Changing a nanobody against a Deinococcus DUF2171 domain-containing protein

The target is a DUF2171 domain-containing protein from Deinococcus.

Target sequence: MESLRAQITEHLQVKDINGEHVGTVDHLDGDQIKLTKSGSPDGQHHYVSLSDVRSADEVAVYLSKTREEVMA

Starting nanobody (numbered sequentially, not by an antibody scheme): QVKLEESGGGLVQAGGSLRLSCAASERSLFTNPMAWFRQAPGAEREFVAVISPFGGRTYYADSVKGRFTISRDNAKVTVYLQMNNLKREDTAVYFCAVTLLAFKTVSPEDVEYWGQGTQVTVSS

Folding the sequences together gives this model.
Amino acid sequence: MESLRAQITEHLQVKDINGEHVGTVDHLDGDQIKLTKSGSPDGQHHYVSLSDVRSADEVAVYLSKTREEVMA
Amino acid sequence: QVKLEESGGGLVQAGGSLRLSCAASERSLFTNPMAWFRQAPGAEREFVAVISPFGGRTYYADSVKGRFTISRDNAKVTVYLQMNNLKREDTAVYFCAVTLLAFKTVSPEDVEYWGQGTQVTVSS
């Protein structure tokens, strides 16, 4: 978990369980990832819980749920 | 229980080719990076290749670049390693791995699940 936190940095993409774009990381705020307005499909800031993160690489954070599930 | 099952290993002549496969038991694993490692006798496991979730990005150890290609089939939750122009130095047990993190290469410490391994032997 701490290694994962350290890797969640600005500009990473966020992809859902199906590979669909969810947003772009603005910054980590406690246990939530704040997404940029410009990276969101609807142009609004959204949050994704760290508990929904499955993995990360240097390009993206990959979620364990669908975009609809995490945005609800 | 996650299980990784490697196949496709065997004996091959130098200059030849093999294709390794690794089938994962859990469909949710296609959202994890997947990698191949290898271990020669008397050596530590070394990174060979990694592929991102959904197959968009790959990275290779320098020793295999241009000869090996990693790929994945997300519908079957299977990862492959195509090995061409094999050399005696490629002789090893090859392990499939599922990782939490993959920042160009993969540390063994970031591997969540290991396969049992499949032997590749390259003869002259």

All structures, and every verdict on how a change affects binding, are computed rather than measured.

1. Q: What does F54Q, in the binder's CDR2, do to the starting design? A: The modelled interaction gets weaker, so the starting design remains the parent, the best design so far. Its F54 ring rests against target I17, N18, G19 and Y62, whereas the variant cannot be placed reliably. Flexible, polar glutamine is probably a poor substitute for a broad ring on this patch.

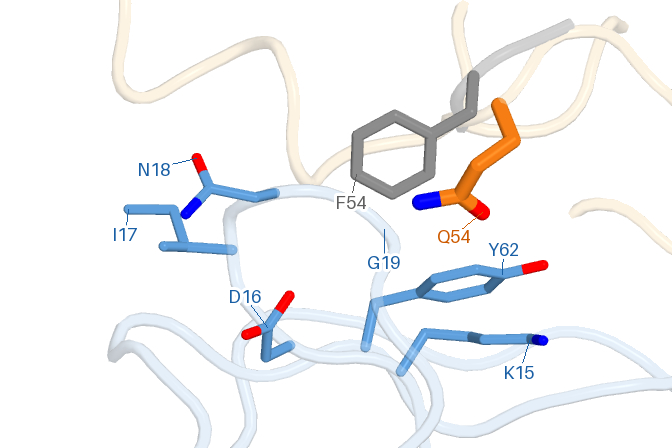
F54Q overlaid on the parent's pose, with the old side chain gray, the new one orange and target residues, including I17, N18, G19 and Y62, blue. Only one of the repeated predictions is pictured each time, with dashes for its possible hydrogen bonds; the text counts only contacts that most of the models share.

2. Q: How does F30V, in CDR1, compare with the parent? A: It ranks about the same and is not kept. Binder F30 has no consistent contact with the target, which may be why a smaller hydrophobic residue makes little difference. Where the valine would sit is uncertain.

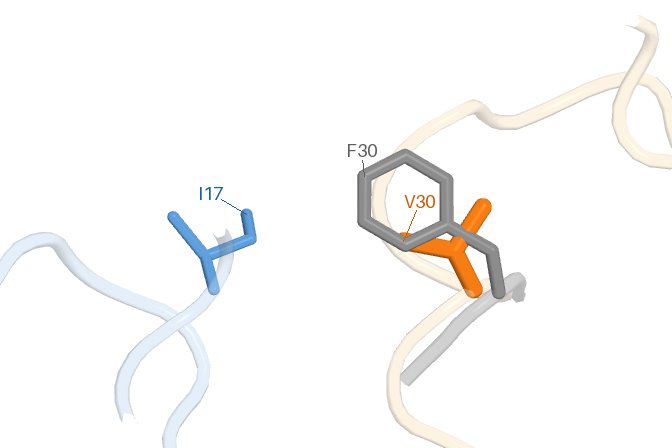
F30V beside target I17.

3. Q: What happens when L100I, L101G and F103Y are combined in CDR3? A: The variant comes out behind in the prediction. In the parent, L100 makes a backbone hydrogen bond with target A56, L101 lies against target S3, L4 and Q7, and F103 meets target Q7 and E58. Losing the L101 side chain could be costly, but the variant has no dependable pose and no single change can be blamed.

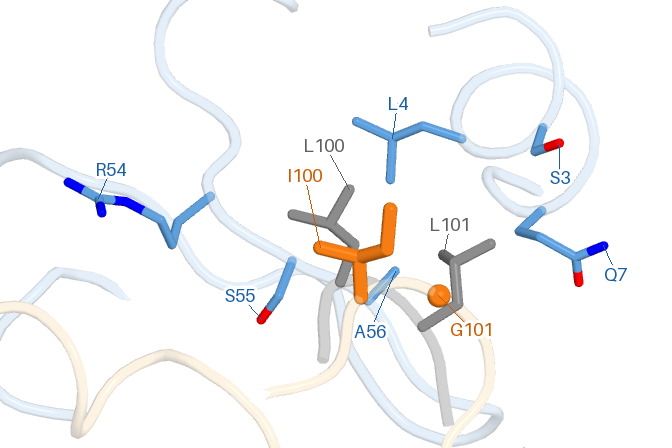
L100I and L101G overlaid on the parent's pose, with target S3, L4, Q7 and A56.

4. Q: How does the CDR3 change A102P fare? A: It is expected to reduce affinity. Binder A102 pairs backbone to backbone with target A56. Proline lacks an amide hydrogen and restricts the chain's shape, so it plausibly disrupts this pairing, although the model offers no clear arrangement to confirm that.

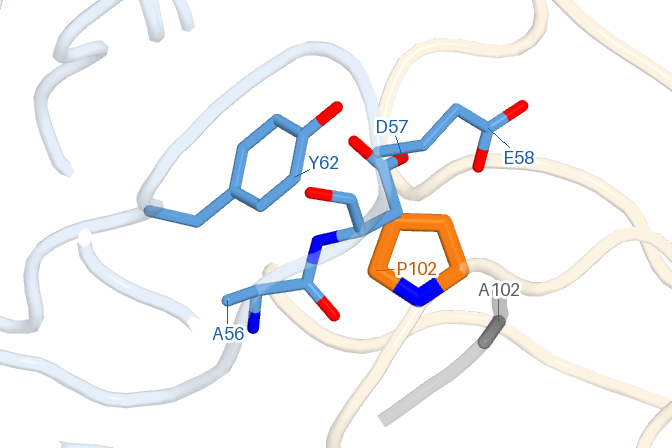
A102P superimposed on the parent's pose, near target A56, D57, E58 and Y62.

5. Q: What is the effect of T31S in CDR1? A: Predicted binding is essentially unchanged, and the parent stays. Both residues touch target R54 and hydrogen-bond through their backbone to target S55. Serine, one methyl group smaller, loses contact with target I17 but gains a hydrogen bond to the backbone of target L63, perhaps an even trade.

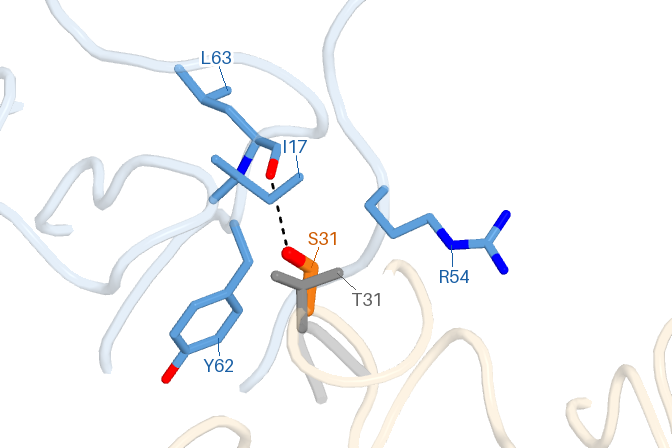
T31S among target I17, R54, Y62 and L63.

6. Q: Where does F54V, in CDR2, rank? A: Lower than the parent, and without a trustworthy pose. Valine is hydrophobic but probably too short to cover target I17, N18, G19 and Y62 as phenylalanine does. Hydrophobicity alone does not seem sufficient here.

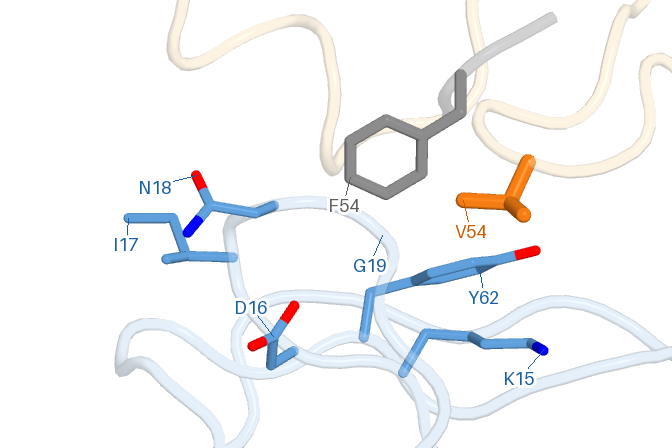
F54V with target I17, N18, G19 and Y62.

7. Q: What follows from T99G in CDR3? A: The variant falls behind in the prediction. Binder T99 only grazes target S55, so direct contacts do not explain the result, and the variant's placement is unresolved. Glycine may loosen the stretch of CDR3 that pairs with target A56.

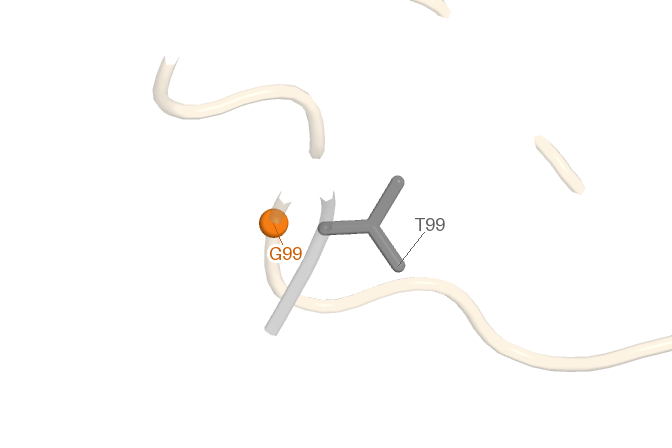
T99G overlaid on the parent's pose, with no target residue near enough to draw.

8. Q: How does the binder respond to F54E in CDR2? A: Its modelled interaction weakens, and no reliable pose emerges. Glutamate puts a charge that prefers water where the ring covered target I17 through G19 and Y62. With glutamine and valine also behind, the likeliest common cause is loss of the large aromatic surface.

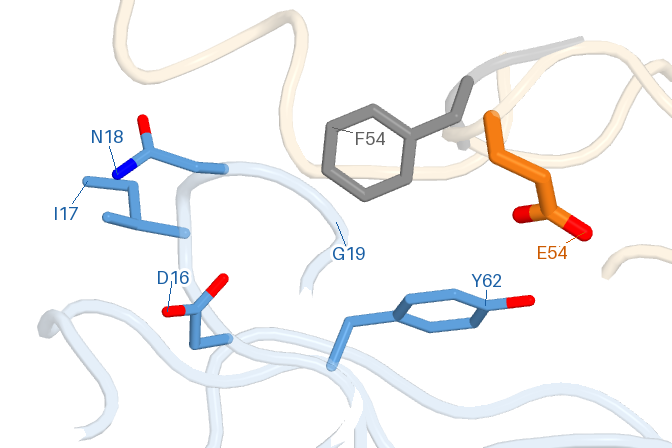
F54E superimposed on the parent's pose, by target I17, N18, G19 and Y62.

9. Q: What do S28D, P53R and A102P, one in each CDR, do together? A: They are expected to reduce affinity. In the parent, S28 brushes target R54, P53 rests on target Y62, and A102 pairs with target A56. The variant's contacts are uncertain. A102P is unfavorable alone and could account for the result, so little can be said about the other two.

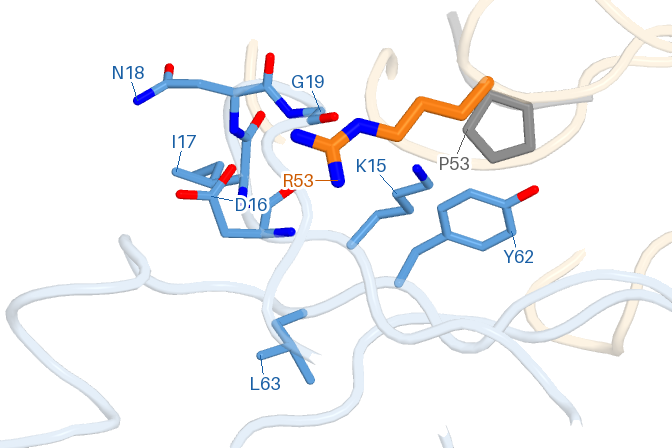
P53R overlaid on the parent's pose, with target residues including I17, Y62 and L63.

10. Q: What does L100E do in CDR3? A: It ranks lower, with no well-defined pose. Binder L100 bonds to target A56 through its backbone, which glutamate could also do, so that contact gives no direct explanation. The leucine side chain may help hold the loop in shape.

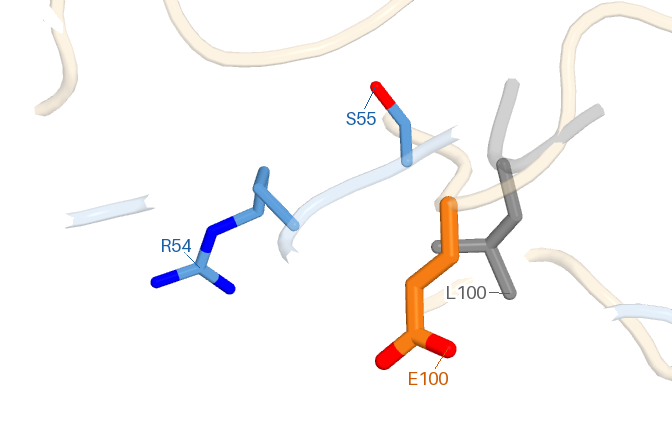
L100E near target R54 and S55.

11. Q: How does L101Y, in CDR3, compare? A: It comes out level in the prediction and is not adopted. Binder L101 sits against the helical target residues S3, L4 and Q7. Another bulky side chain might cover the same surface, though the model does not place the tyrosine with confidence.

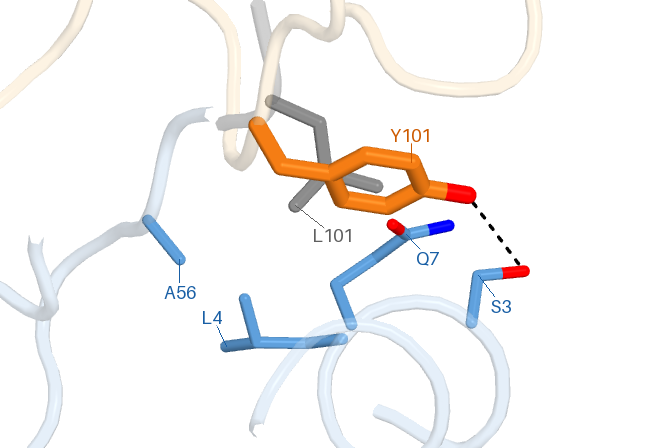
L101Y with target S3, L4, Q7 and A56.

12. Q: What comes of F103S in CDR3? A: The modelled interaction gets much stronger, and this variant becomes the parent. Serine keeps the contact with target E58 but gives up target Q7. Elsewhere, binder P33 now touches target S55, and binder S52 meets and hydrogen-bonds to target D57. Binder F54 loses target I17, and binder R57 loses its salt bridge to target E58. Removing the bulky ring may let the loops settle more comfortably around this acidic part of the target.

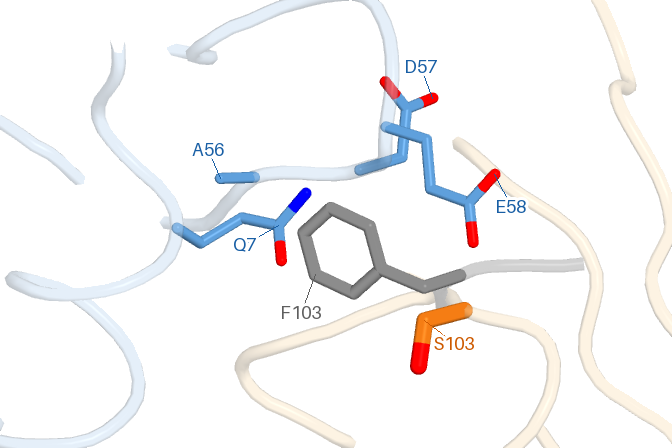
F103S beside target Q7, A56, D57 and E58.

13. Q: How does A102W, in CDR3, fare on this parent? A: It ranks far lower. Binder A102 pairs with the backbone of target A56 and fits against target D57. The variant has no convincing pose, and tryptophan may simply be too large for such a close approach.

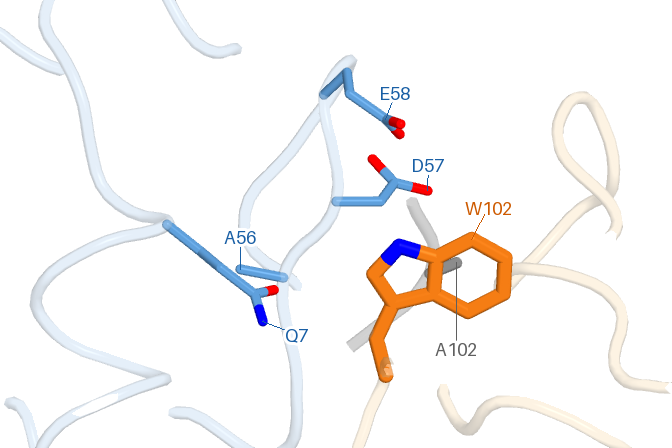
A102W with target Q7, A56, D57 and E58.

14. Q: What is the effect of G55E in CDR2? A: It is expected to enhance affinity and joins F103S in the parent. Neither glycine nor glutamate makes a lasting target contact here, and binder T31 loses its backbone hydrogen bond to target S55. The contacts therefore do not explain the gain. Altered loop shape or longer-range charge attraction are possibilities.

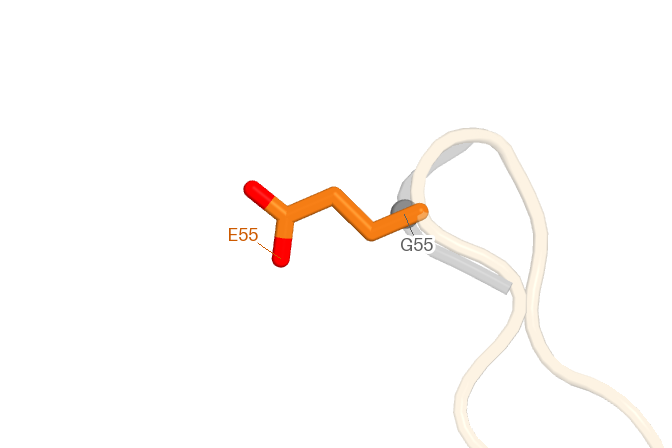
G55E, with no target residue close enough to show.

15. Q: What happens with T31D and P33L in CDR1 plus S103K in CDR3? A: The variant comes out far behind in the prediction, with its placement uncertain. The parent's T31 hydrogen-bonds to target R54, P33 touches target S55, and S103 touches target E58. Aspartate and lysine look complementary to their neighbors' charges, but that is not enough in this combination. Added bulk may interfere, though the three effects cannot be separated.

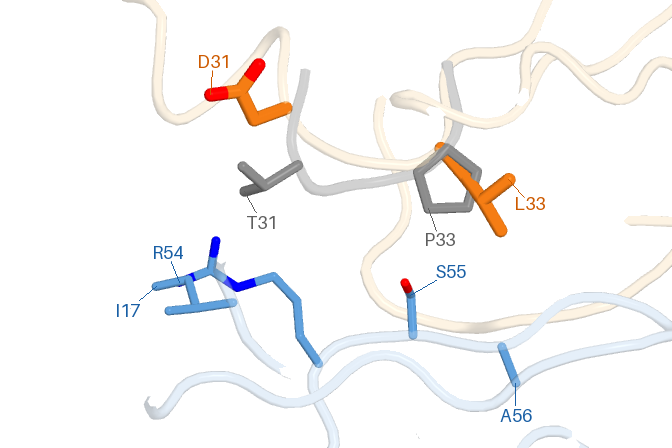
T31D and P33L overlaid on the parent's pose, with target I17, R54, S55 and A56.

16. Q: What does A102W do when the parent also carries G55E? A: The modelled interaction becomes much weaker. Alanine in this CDR3 position still bonds to target A56 and lies against target D57, while the variant finds no dependable arrangement. Side-chain size is again the likely difficulty.

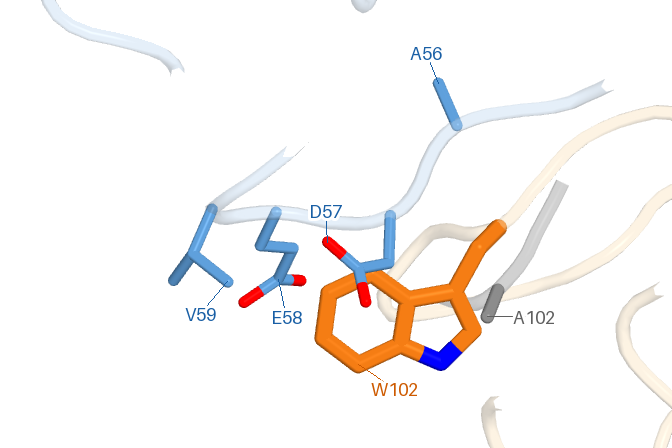
A102W superimposed on the parent's pose, near target A56, D57, E58 and V59.

17. Q: How do F30R and T31A in CDR1 fare alongside T99A in CDR3? A: The variant ranks higher, and all three changes pass into the parent. Where F30 made no regular contact, R30 lies against target I17 and hydrogen-bonds to its backbone and to target N18, a role suited to arginine's long stem and polar tip. A31 trades threonine's hydrogen bond to target R54 for packing against target I17 and R54 and a backbone bond to target S55. A99, like T99, only skims target S55. Binder E55 gains a salt bridge to target K15, binder F54 regains target I17, and binder N32 meets target S55, while binder P33 and S52 release target S55 and D57, respectively. The credit belongs to the combination, since no change is isolated.

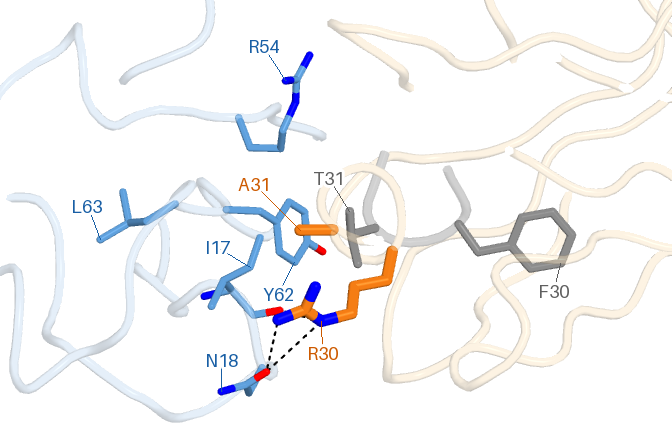
F30R and T31A with target I17, N18, R54, Y62 and L63.

18. Q: Where does A102W rank against this parent? A: Far lower. This time the contacts can be read: tryptophan keeps the backbone pairing with target A56 and adds contact with target D57, while binder A31 loses target I17. These small differences do not fully explain so large a drop, but accommodating the ring in CDR3 may strain the wider fit.

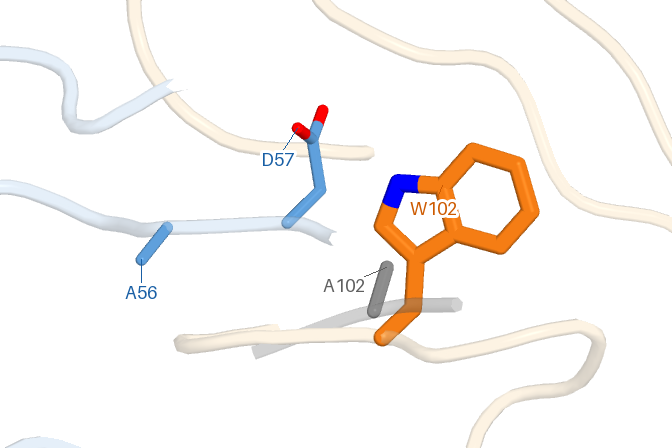
A102W beside target A56 and D57.

19. Q: What results from S28D in CDR1 with A102W and E112L in CDR3? A: Predicted binding weakens, and the parent stands. D28 goes from serine's glancing contact to packing against target I17 and R54, with a backbone hydrogen bond and a salt bridge to the latter. L112 loses glutamate's salt bridge to that same arginine, and W102 keeps the bond to target A56 while touching target D57. Binder E55 adds contacts with target K15 and Y62, and binder S103 bonds to target E58. However, binder N32 loses its bond to target R54 and its contact with target S55, and binder F54 loses target I17. The drop is smaller than with A102W alone, so the other two changes together may partly compensate.

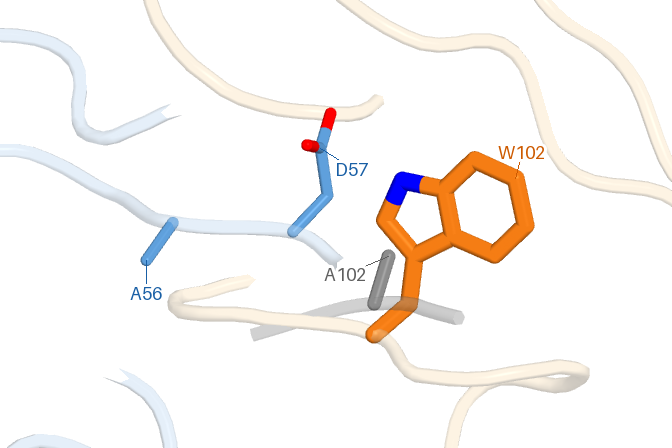
A102W in the combined variant, with target A56 and D57.

The best design overall is variant 17, which carries F30R, T31A, G55E, T99A and F103S. It ranks far above the starting design, and its interface is predicted with confidence.

Final sequence: QVKLEESGGGLVQAGGSLRLSCAASERSLRANPMAWFRQAPGAEREFVAVISPFEGRTYYADSVKGRFTISRDNAKVTVYLQMNNLKREDTAVYFCAVALLASKTVSPEDVEYWGQGTQVTVSS

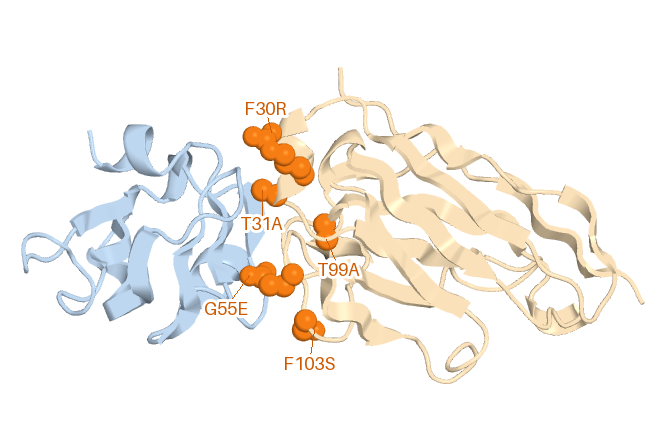
The whole final complex, with the target pale blue, the binder pale orange and side chains that differ from the start as orange spheres.

The predictions favor a binder whose CDR3 pairs backbone to backbone with target A56 through L100 and A102, with L101 covering target S3, L4 and Q7. Tyrosine does about as well at binder position 101. Position 102 does best as alanine, and serine in place of phenylalanine at 103 gives the largest predicted gain from one change.

In CDR2, the models favor aromatic F54 across target I17, N18, G19 and Y62, with P53 also against that tyrosine. Salt bridges accompany this packing: binder E55 to target K15, binder R57 to target D57 and, from CDR3, binder E112 to target R54. In CDR1, long, polar R30 reaches target I17 and N18, while small A31 and polar N32 sit against target R54 and S55. Support for R30 and A31 comes only in combination with A99.

The predictions argue against replacing the binder's F54 ring with a smaller or polar side chain, and against proline or tryptophan at 102, glutamate at 100 and glycine at 99. An added contact or a plausible charge pair does not ensure stronger predicted binding, so each change is best judged across the whole interface.